Designing a minibinder for a Bacillota NUDIX hydrolase

How can a small protein grip a surface that mixes backbone hydrogen-bonding groups, nonpolar side chains and acidic residues? This site on a NUDIX family hydrolase from Bacillota has all three, and covering it means finding partners for polar groups that would otherwise bond to water.

Target sequence: MEEMDSKNFEEKTMKRNELFHGNIIDFVVDDVSLPNGKMATRELVFHHGAVAIMAVDDQERMVFVWQFRKPLEKMTLEIPAGKIDPGEEQTPERTAKRELEEETDFQADHWEEVVGMYSTPGFSNEFLTIYWAEQLHKAKHPLAADDDEFLSVVALTLAEAKNEIAKGTICDAKTIYAVTYWELRMLKGR

Starting binder: SRRRVLLTGAESDEFFALLKRYVPPDEEKAAVFVSLVRQAEERGFSGAELVASARRTLRRRFGR

A model of the two together, with the target as the first chain:
Amino acid sequence: MEEMDSKNFEEKTMKRNELFHGNIIDFVVDDVSLPNGKMATRELVFHHGAVAIMAVDDQERMVFVWQFRKPLEKMTLEIPAGKIDPGEEQTPERTAKRELEEETDFQADHWEEVVGMYSTPGFSNEFLTIYWAEQLHKAKHPLAADDDEFLSVVALTLAEAKNEIAKGTICDAKTIYAVTYWELRMLKGR
Amino acid sequence: SRRRVLLTGAESDEFFALLKRYVPPDEEKAAVFVSLVRQAEERGFSGAELVASARRTLRRRFGR
């Protein structure tokens, strides 16, 4: 089978209708020309990216945060995560270290990049970089949290985390991935 | 200064069980949650101290 050249499948933006320019996202509707010459619309969300942290303590527990998710209208249990500020797209590990400390008061001495993924490439370019952090210790002078940030920090064993998935309390893709990756890592002796 | 409260799984379960038990359905559980956690952070509570404080506060405010 011949190798596919992605240039042959490009959708050329003919007009970009900017509907919202916010602090976190840009929302546009593009009029595009398809490779067959027909026209279509694309509803697109542009995002500067995000980081998330699988932080494991010396008691084989992973750190999670309870937070309210406005689009879901409920509390969820998730691994710590945060958006990358504009202009910081080239230093996601720095963002991850800051977010871990801000949300949990933890710092870590050992960091690994585990995976990068597009969260929902069907309409957004949000790229999420997930880190593994271990050798946790409490920051002596923790970074201040935002006044509108309402988090509760929970350390769970693998078995407890899997139960929260079964209950639907853990229900977002990055956190489900994190628990699954964690289980695989423990089975391989890590 | 303010410090995050770290809960075990058991402490988290108990904390939410207390909210469910005492906070009436027509009251804002989220507002009660925020108040209890914020006070615990300001006081430097452990997870156990948060649960104990929540039990006393919820019983006093909504008990009976």

The 64-residue binder meets the target with an opening loop, a strand and two helices. Its strand pairs with target Val153 and Ala155, its first helix lies against target Trp66, and its second reaches target Met75 and Phe150. All structures here are predicted, and every change in binding is computed rather than measured. Each variant mutates the incumbent, the best binder so far.

1. What does Arg4Asn do in the binder's opening loop? Prediction: The variant ranks far lower. Arg4 hydrogen-bonds to the backbone of target Glu102 and Glu103 and rests against Leu151 and Val153. With asparagine, the binder cannot be placed reliably. The shorter, neutral side chain probably lacks the reach to replace arginine.

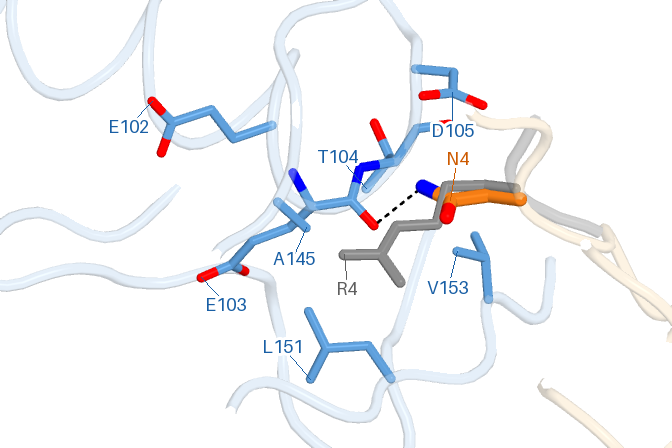
Arg4Asn is shown with the old side chain gray, the new one orange and target residues blue, including Glu102, Glu103 and Asp105. Throughout, dashed lines are the polar contacts of just the one model drawn; the text counts only contacts that most of the models share.

2. How does Val5Gln fare in the binder's strand? Prediction: It ranks far worse. Val5 only grazes target Val153, yet the glutamine variant has no dependable binding geometry. The contacts do not explain this, though valine's preference for strands may matter.

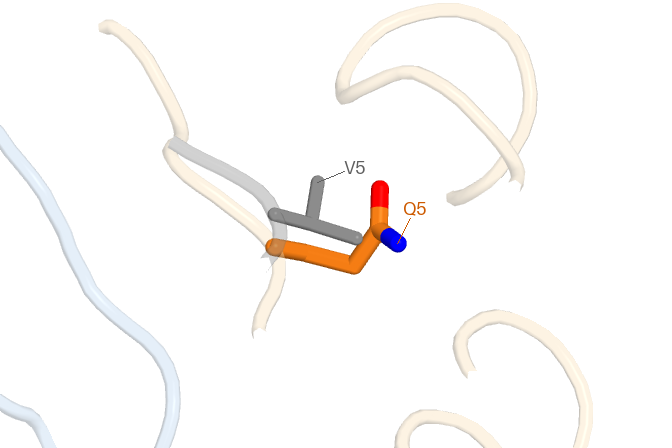
Val5Gln is shown with no target residue close enough to draw.

3. What follows from Phe16Arg in the first helix together with Val34Ala in the second? Prediction: The pair ranks higher and becomes the incumbent. Arg16 keeps phenylalanine's contact with target Trp66 and adds a salt bridge to Glu164, despite the nearby positive Lys167. Ala34, like valine, touches target Phe150. Elsewhere, binder Arg2 gains a salt bridge to target Asp147, binder Leu19 and Phe33 gain contacts with target Trp66 and Phe150 respectively, and binder Ser12 loses its hydrogen bond to Trp66. Arginine plausibly suits a spot between an aromatic ring and an acid, but neither mutation can be credited alone.

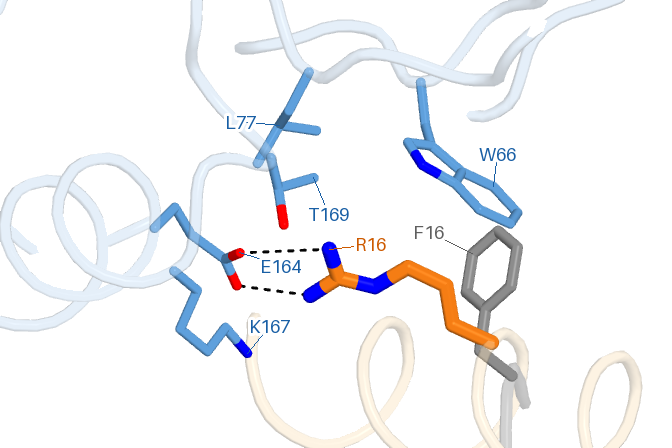
Phe16Arg is shown beside target Trp66, Glu164 and Lys167.

4. What if that first-helix position changes again, through Arg16Pro? Prediction: The design ranks far lower. Arginine's contacts with target Trp66 and Glu164 give way to an uncertain complex. Proline cannot form the salt bridge and, lacking a backbone NH, probably distorts the helix.

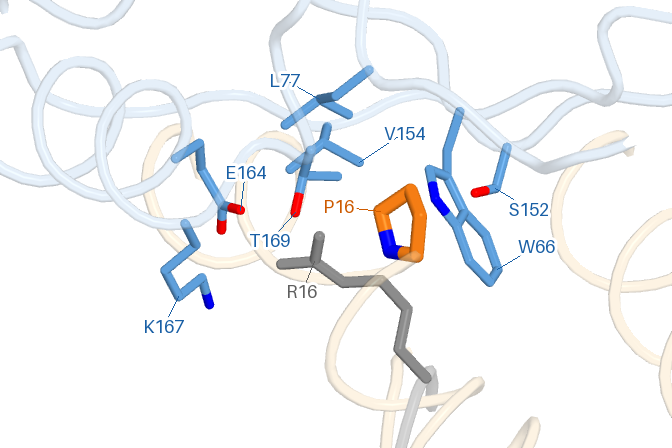
Arg16Pro is overlaid on the incumbent's pose near target Trp66, Glu164 and Lys167.

5. Where does Thr8Trp, in the strand, place the design? Prediction: It ranks far below the incumbent. Thr8 lightly brushes target Arg61, Val154 and Ala155, whereas tryptophan yields no reliable arrangement. There may be too little room for an indole beside the paired strands.

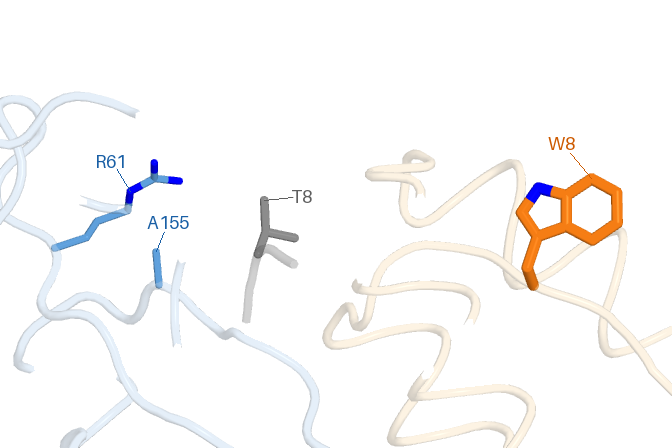
Thr8Trp is overlaid on the incumbent's pose near target Arg61 and Ala155.

6. How do Arg4Thr in the loop and Ser12Trp in the first helix fare together? Prediction: They rank worse, and neither is kept. Thr4 hydrogen-bonds to target Asp105 but loses arginine's bonds to the Glu102 and Glu103 backbone and its salt bridge to Glu149. Binder Arg38 also loses contact with target Phe150. Where Ser12 meets only target Val154, Trp12 adds Trp66, Leu77, Leu156, Glu164 and Thr169. The loop's losses may outweigh this broader packing, although the two effects are not separated.

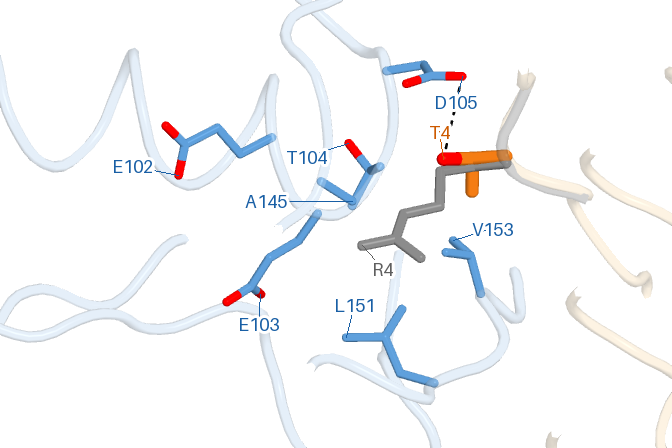
Arg4Thr is shown with target Glu102, Glu103 and Asp105.

7. What is the effect of Phe33Ser in the second helix? Prediction: The rank is about the same, and the incumbent stays. Phe33 lies against target Trp66, Met75, Phe150, Leu151 and Ser152, while serine merely skims the first two. Binder Val37 gains a contact with target Ser152, which may compensate. A residue with many neighbors can apparently still be dispensable.

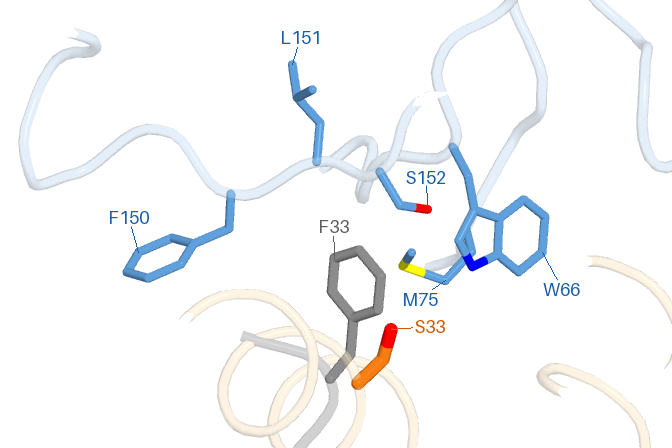
Phe33Ser is shown among target Trp66, Met75 and Phe150.

8. What happens with Arg2Lys in the loop plus Val5Leu in the strand? Prediction: This variant ranks far worse. In the incumbent, Arg2 pairs with target Asp147 and Val5 makes only glancing contact; after mutation, the binder's placement is unresolved. Lysine keeps the charge and leucine the nonpolar character, so shape may matter. Leucine, like glutamine, lacks valine's strand-favoring beta branch, but Arg2Lys could also contribute.

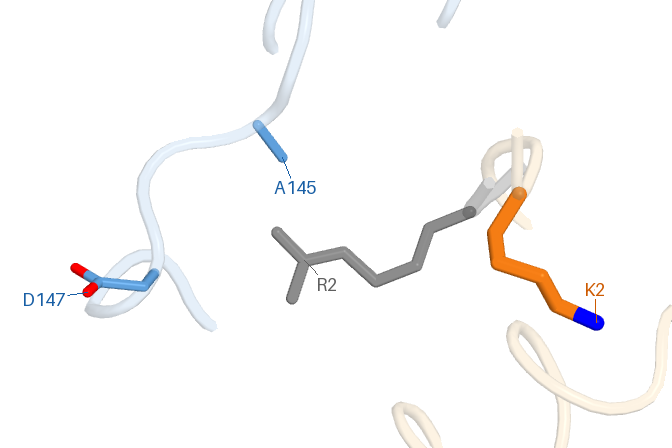
Arg2Lys is shown near target Ala145 and Asp147.

9. How does the design respond to Asp13Tyr in the first helix? Prediction: It ranks much lower. Asp13 sits near the like charge of target Glu164 but forms a salt bridge with Lys167, which tyrosine scarcely reaches. Losing that bridge seems to cost more than relieving the repulsion gains.

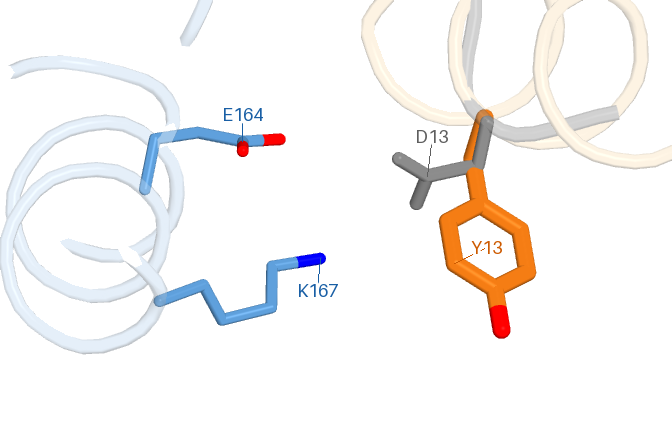
Asp13Tyr is shown with target Glu164 and Lys167.

10. What comes of combining Phe33Tyr and Ala34Leu in the second helix? Prediction: The combination ranks lower. Tyr33 retains target Trp66 and hydrogen-bonds to Ser152, but gives up Met75, Phe150 and Leu151. Leu34 touches target Phe150 as alanine does, while binder Leu19 loses target Trp66. The extra bulk may shift how the helices sit.

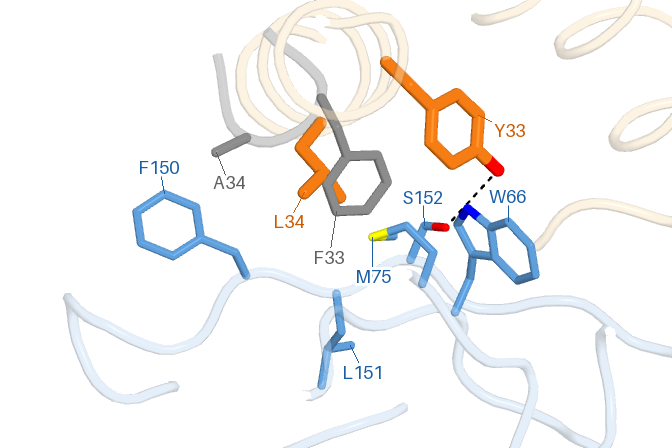
Phe33Tyr and Ala34Leu are shown near target Trp66, Phe150 and Ser152.

11. And Phe33Tyr alone? Prediction: It ranks about level with the incumbent and is not adopted. Tyr33 keeps target Trp66 and Met75, trading its other packing for hydrogen bonds to Ser152 and the Trp66 backbone. This points to Leu34 as the liability in the previous variant, at least alongside tyrosine.

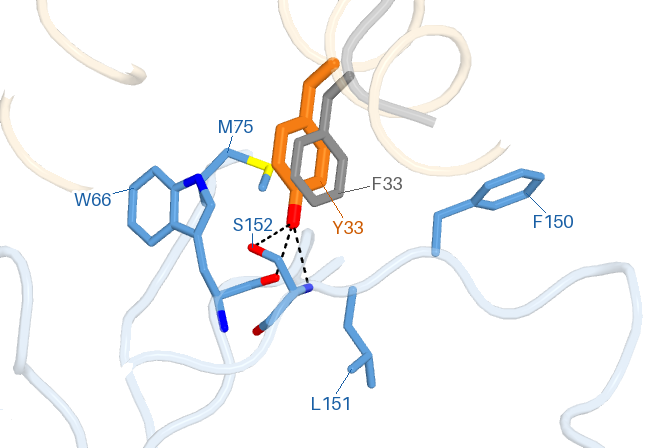
Phe33Tyr is shown with target Trp66, Met75 and Ser152.

12. What does the charge reversal Glu41Lys do in the second helix? Prediction: The variant ranks far worse. Glu41 hardly meets target Leu151, and Lys41 hardly meets target Ala145. Elsewhere, binder Arg16 gains a hydrogen bond to target Thr169, but binder Arg2, Leu19 and Phe33 lose target Asp147, Trp66 and Phe150 respectively. The local contacts offer no explanation; perhaps the glutamate steadies this arginine-rich binder.

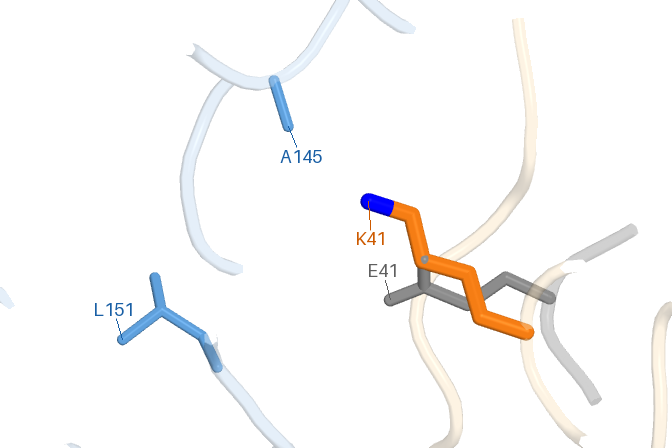
Glu41Lys is shown near target Ala145 and Leu151.

13. How does Leu7Tyr in the strand compare? Prediction: It ranks far lower. The Leu7 backbone hydrogen-bonds to target Val153 and Ala155, and with tyrosine no convincing complex emerges. Tyrosine has the same backbone groups, so its larger, rigid ring presumably hinders the pairing.

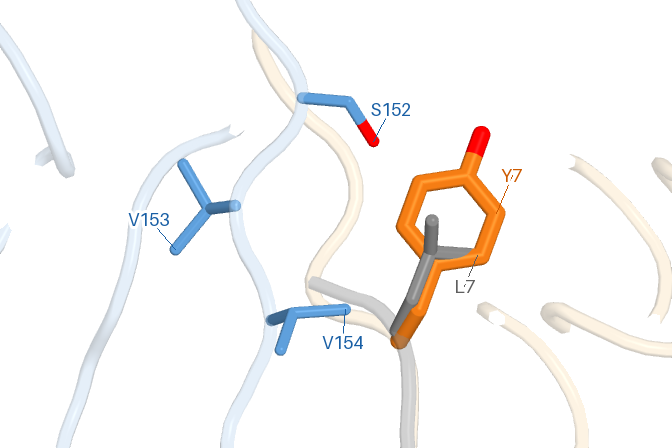
Leu7Tyr is shown beside target Ser152, Val153 and Val154.

14. What if Leu6Ile in the strand accompanies Glu41Lys in the second helix? Prediction: Together they rank far worse. Leu6 nestles against target Phe106 and Val153 and Glu41 is peripheral, but the variant's contacts cannot be assigned reliably. Because Glu41Lys alone already ranks far worse, this says little about isoleucine.

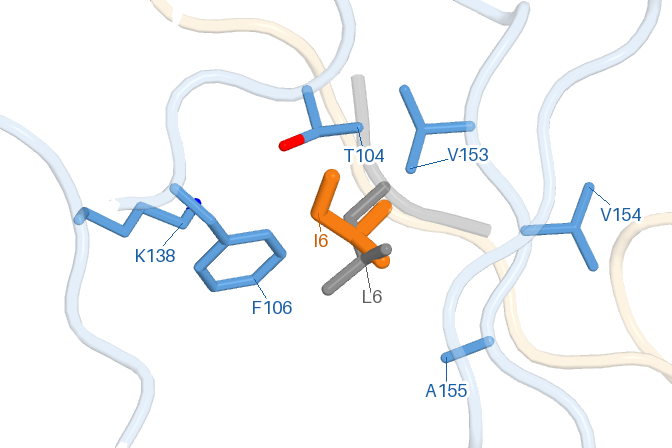
Leu6Ile is shown with target Phe106 and Val153.

15. What results from Ser12Phe in the first helix? Prediction: The variant ranks better and takes over as incumbent. Phe12 keeps serine's contact with target Val154 and adds Trp66 and Leu77, while binder Arg16 gains a hydrogen bond to target Thr169. The ring probably covers a nonpolar patch that serine leaves open. Tryptophan reaches the same patch in variant 6, which suggests, without proving, that Arg4Thr is the burden there.

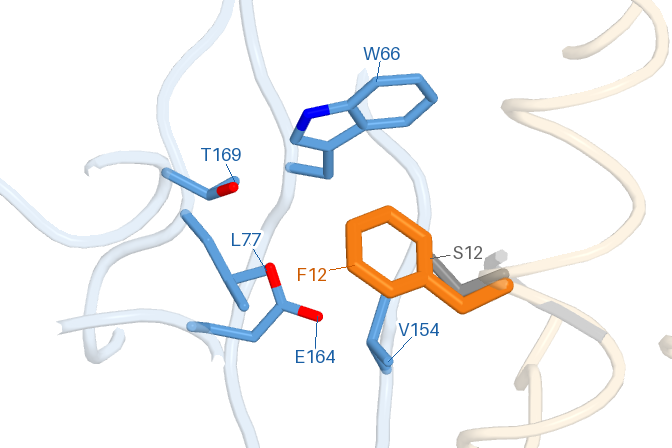
Ser12Phe is shown against target Trp66, Leu77 and Val154.

16. How do Ala30Tyr and Gln39Glu fare in the second helix? Prediction: They rank higher, and both are carried forward. Ala30 touches target Phe68, and tyrosine extends that contact to Met75. Binder position 39 has no lasting target contact before or after. Added packing is a plausible cause, but Glu39 could also help by balancing the binder's charge.

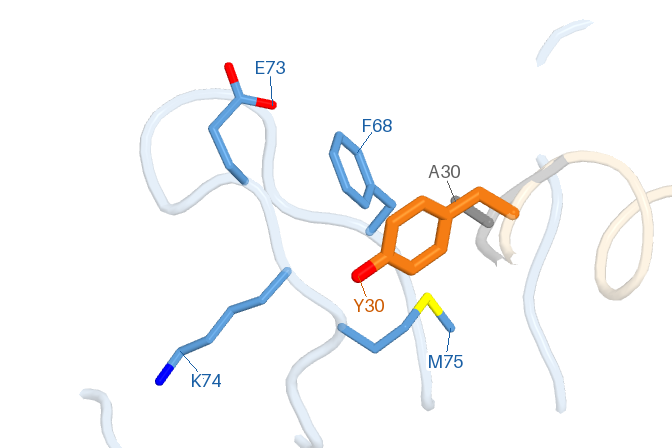
Ala30Tyr is shown near target Phe68 and Met75.

The best design is variant 16, which carries Ser12Phe, Phe16Arg, Ala30Tyr, Val34Ala and Gln39Glu. It ranks far higher than the start, and its interface is predicted with confidence.

Final binder: SRRRVLLTGAEFDEFRALLKRYVPPDEEKYAVFASLVREAEERGFSGAELVASARRTLRRRFGR

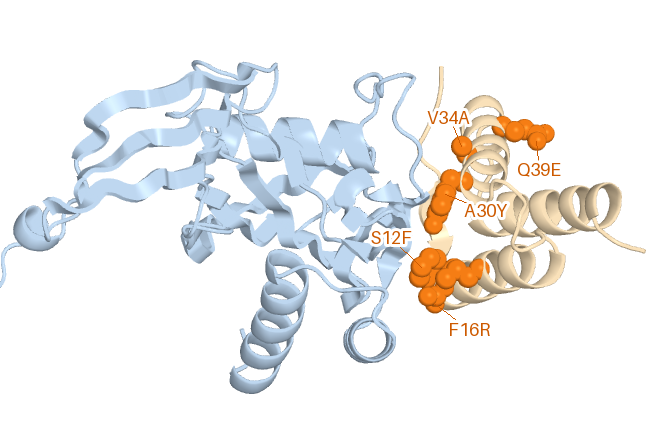
The final complex is shown with the target pale blue, the binder pale orange and the mutated side chains as orange spheres.

What does this target want from a binder? The predictions favor a strand paired with target Val153 and Ala155, retaining binder Val5, Leu6, Leu7 and Thr8, and preceded by the long, positive Arg4 reaching toward target Glu102, Glu103 and Glu149. In the binder's first helix, they favor an aromatic ring at 12 over target Trp66, Leu77 and Val154, and an acid at 13 near target Lys167. With evidence from paired mutations, they also favor arginine at 16 between target Trp66 and Glu164, tyrosine at 30 against target Phe68 and Met75, and a small residue at 34 beside target Phe150. Binder position 33 tolerates serine or tyrosine. The changes to avoid in the binder are short side chains at 4, glutamine at 5, large aromatics at 7, 8 or 13, proline at 16 and lysine at 41.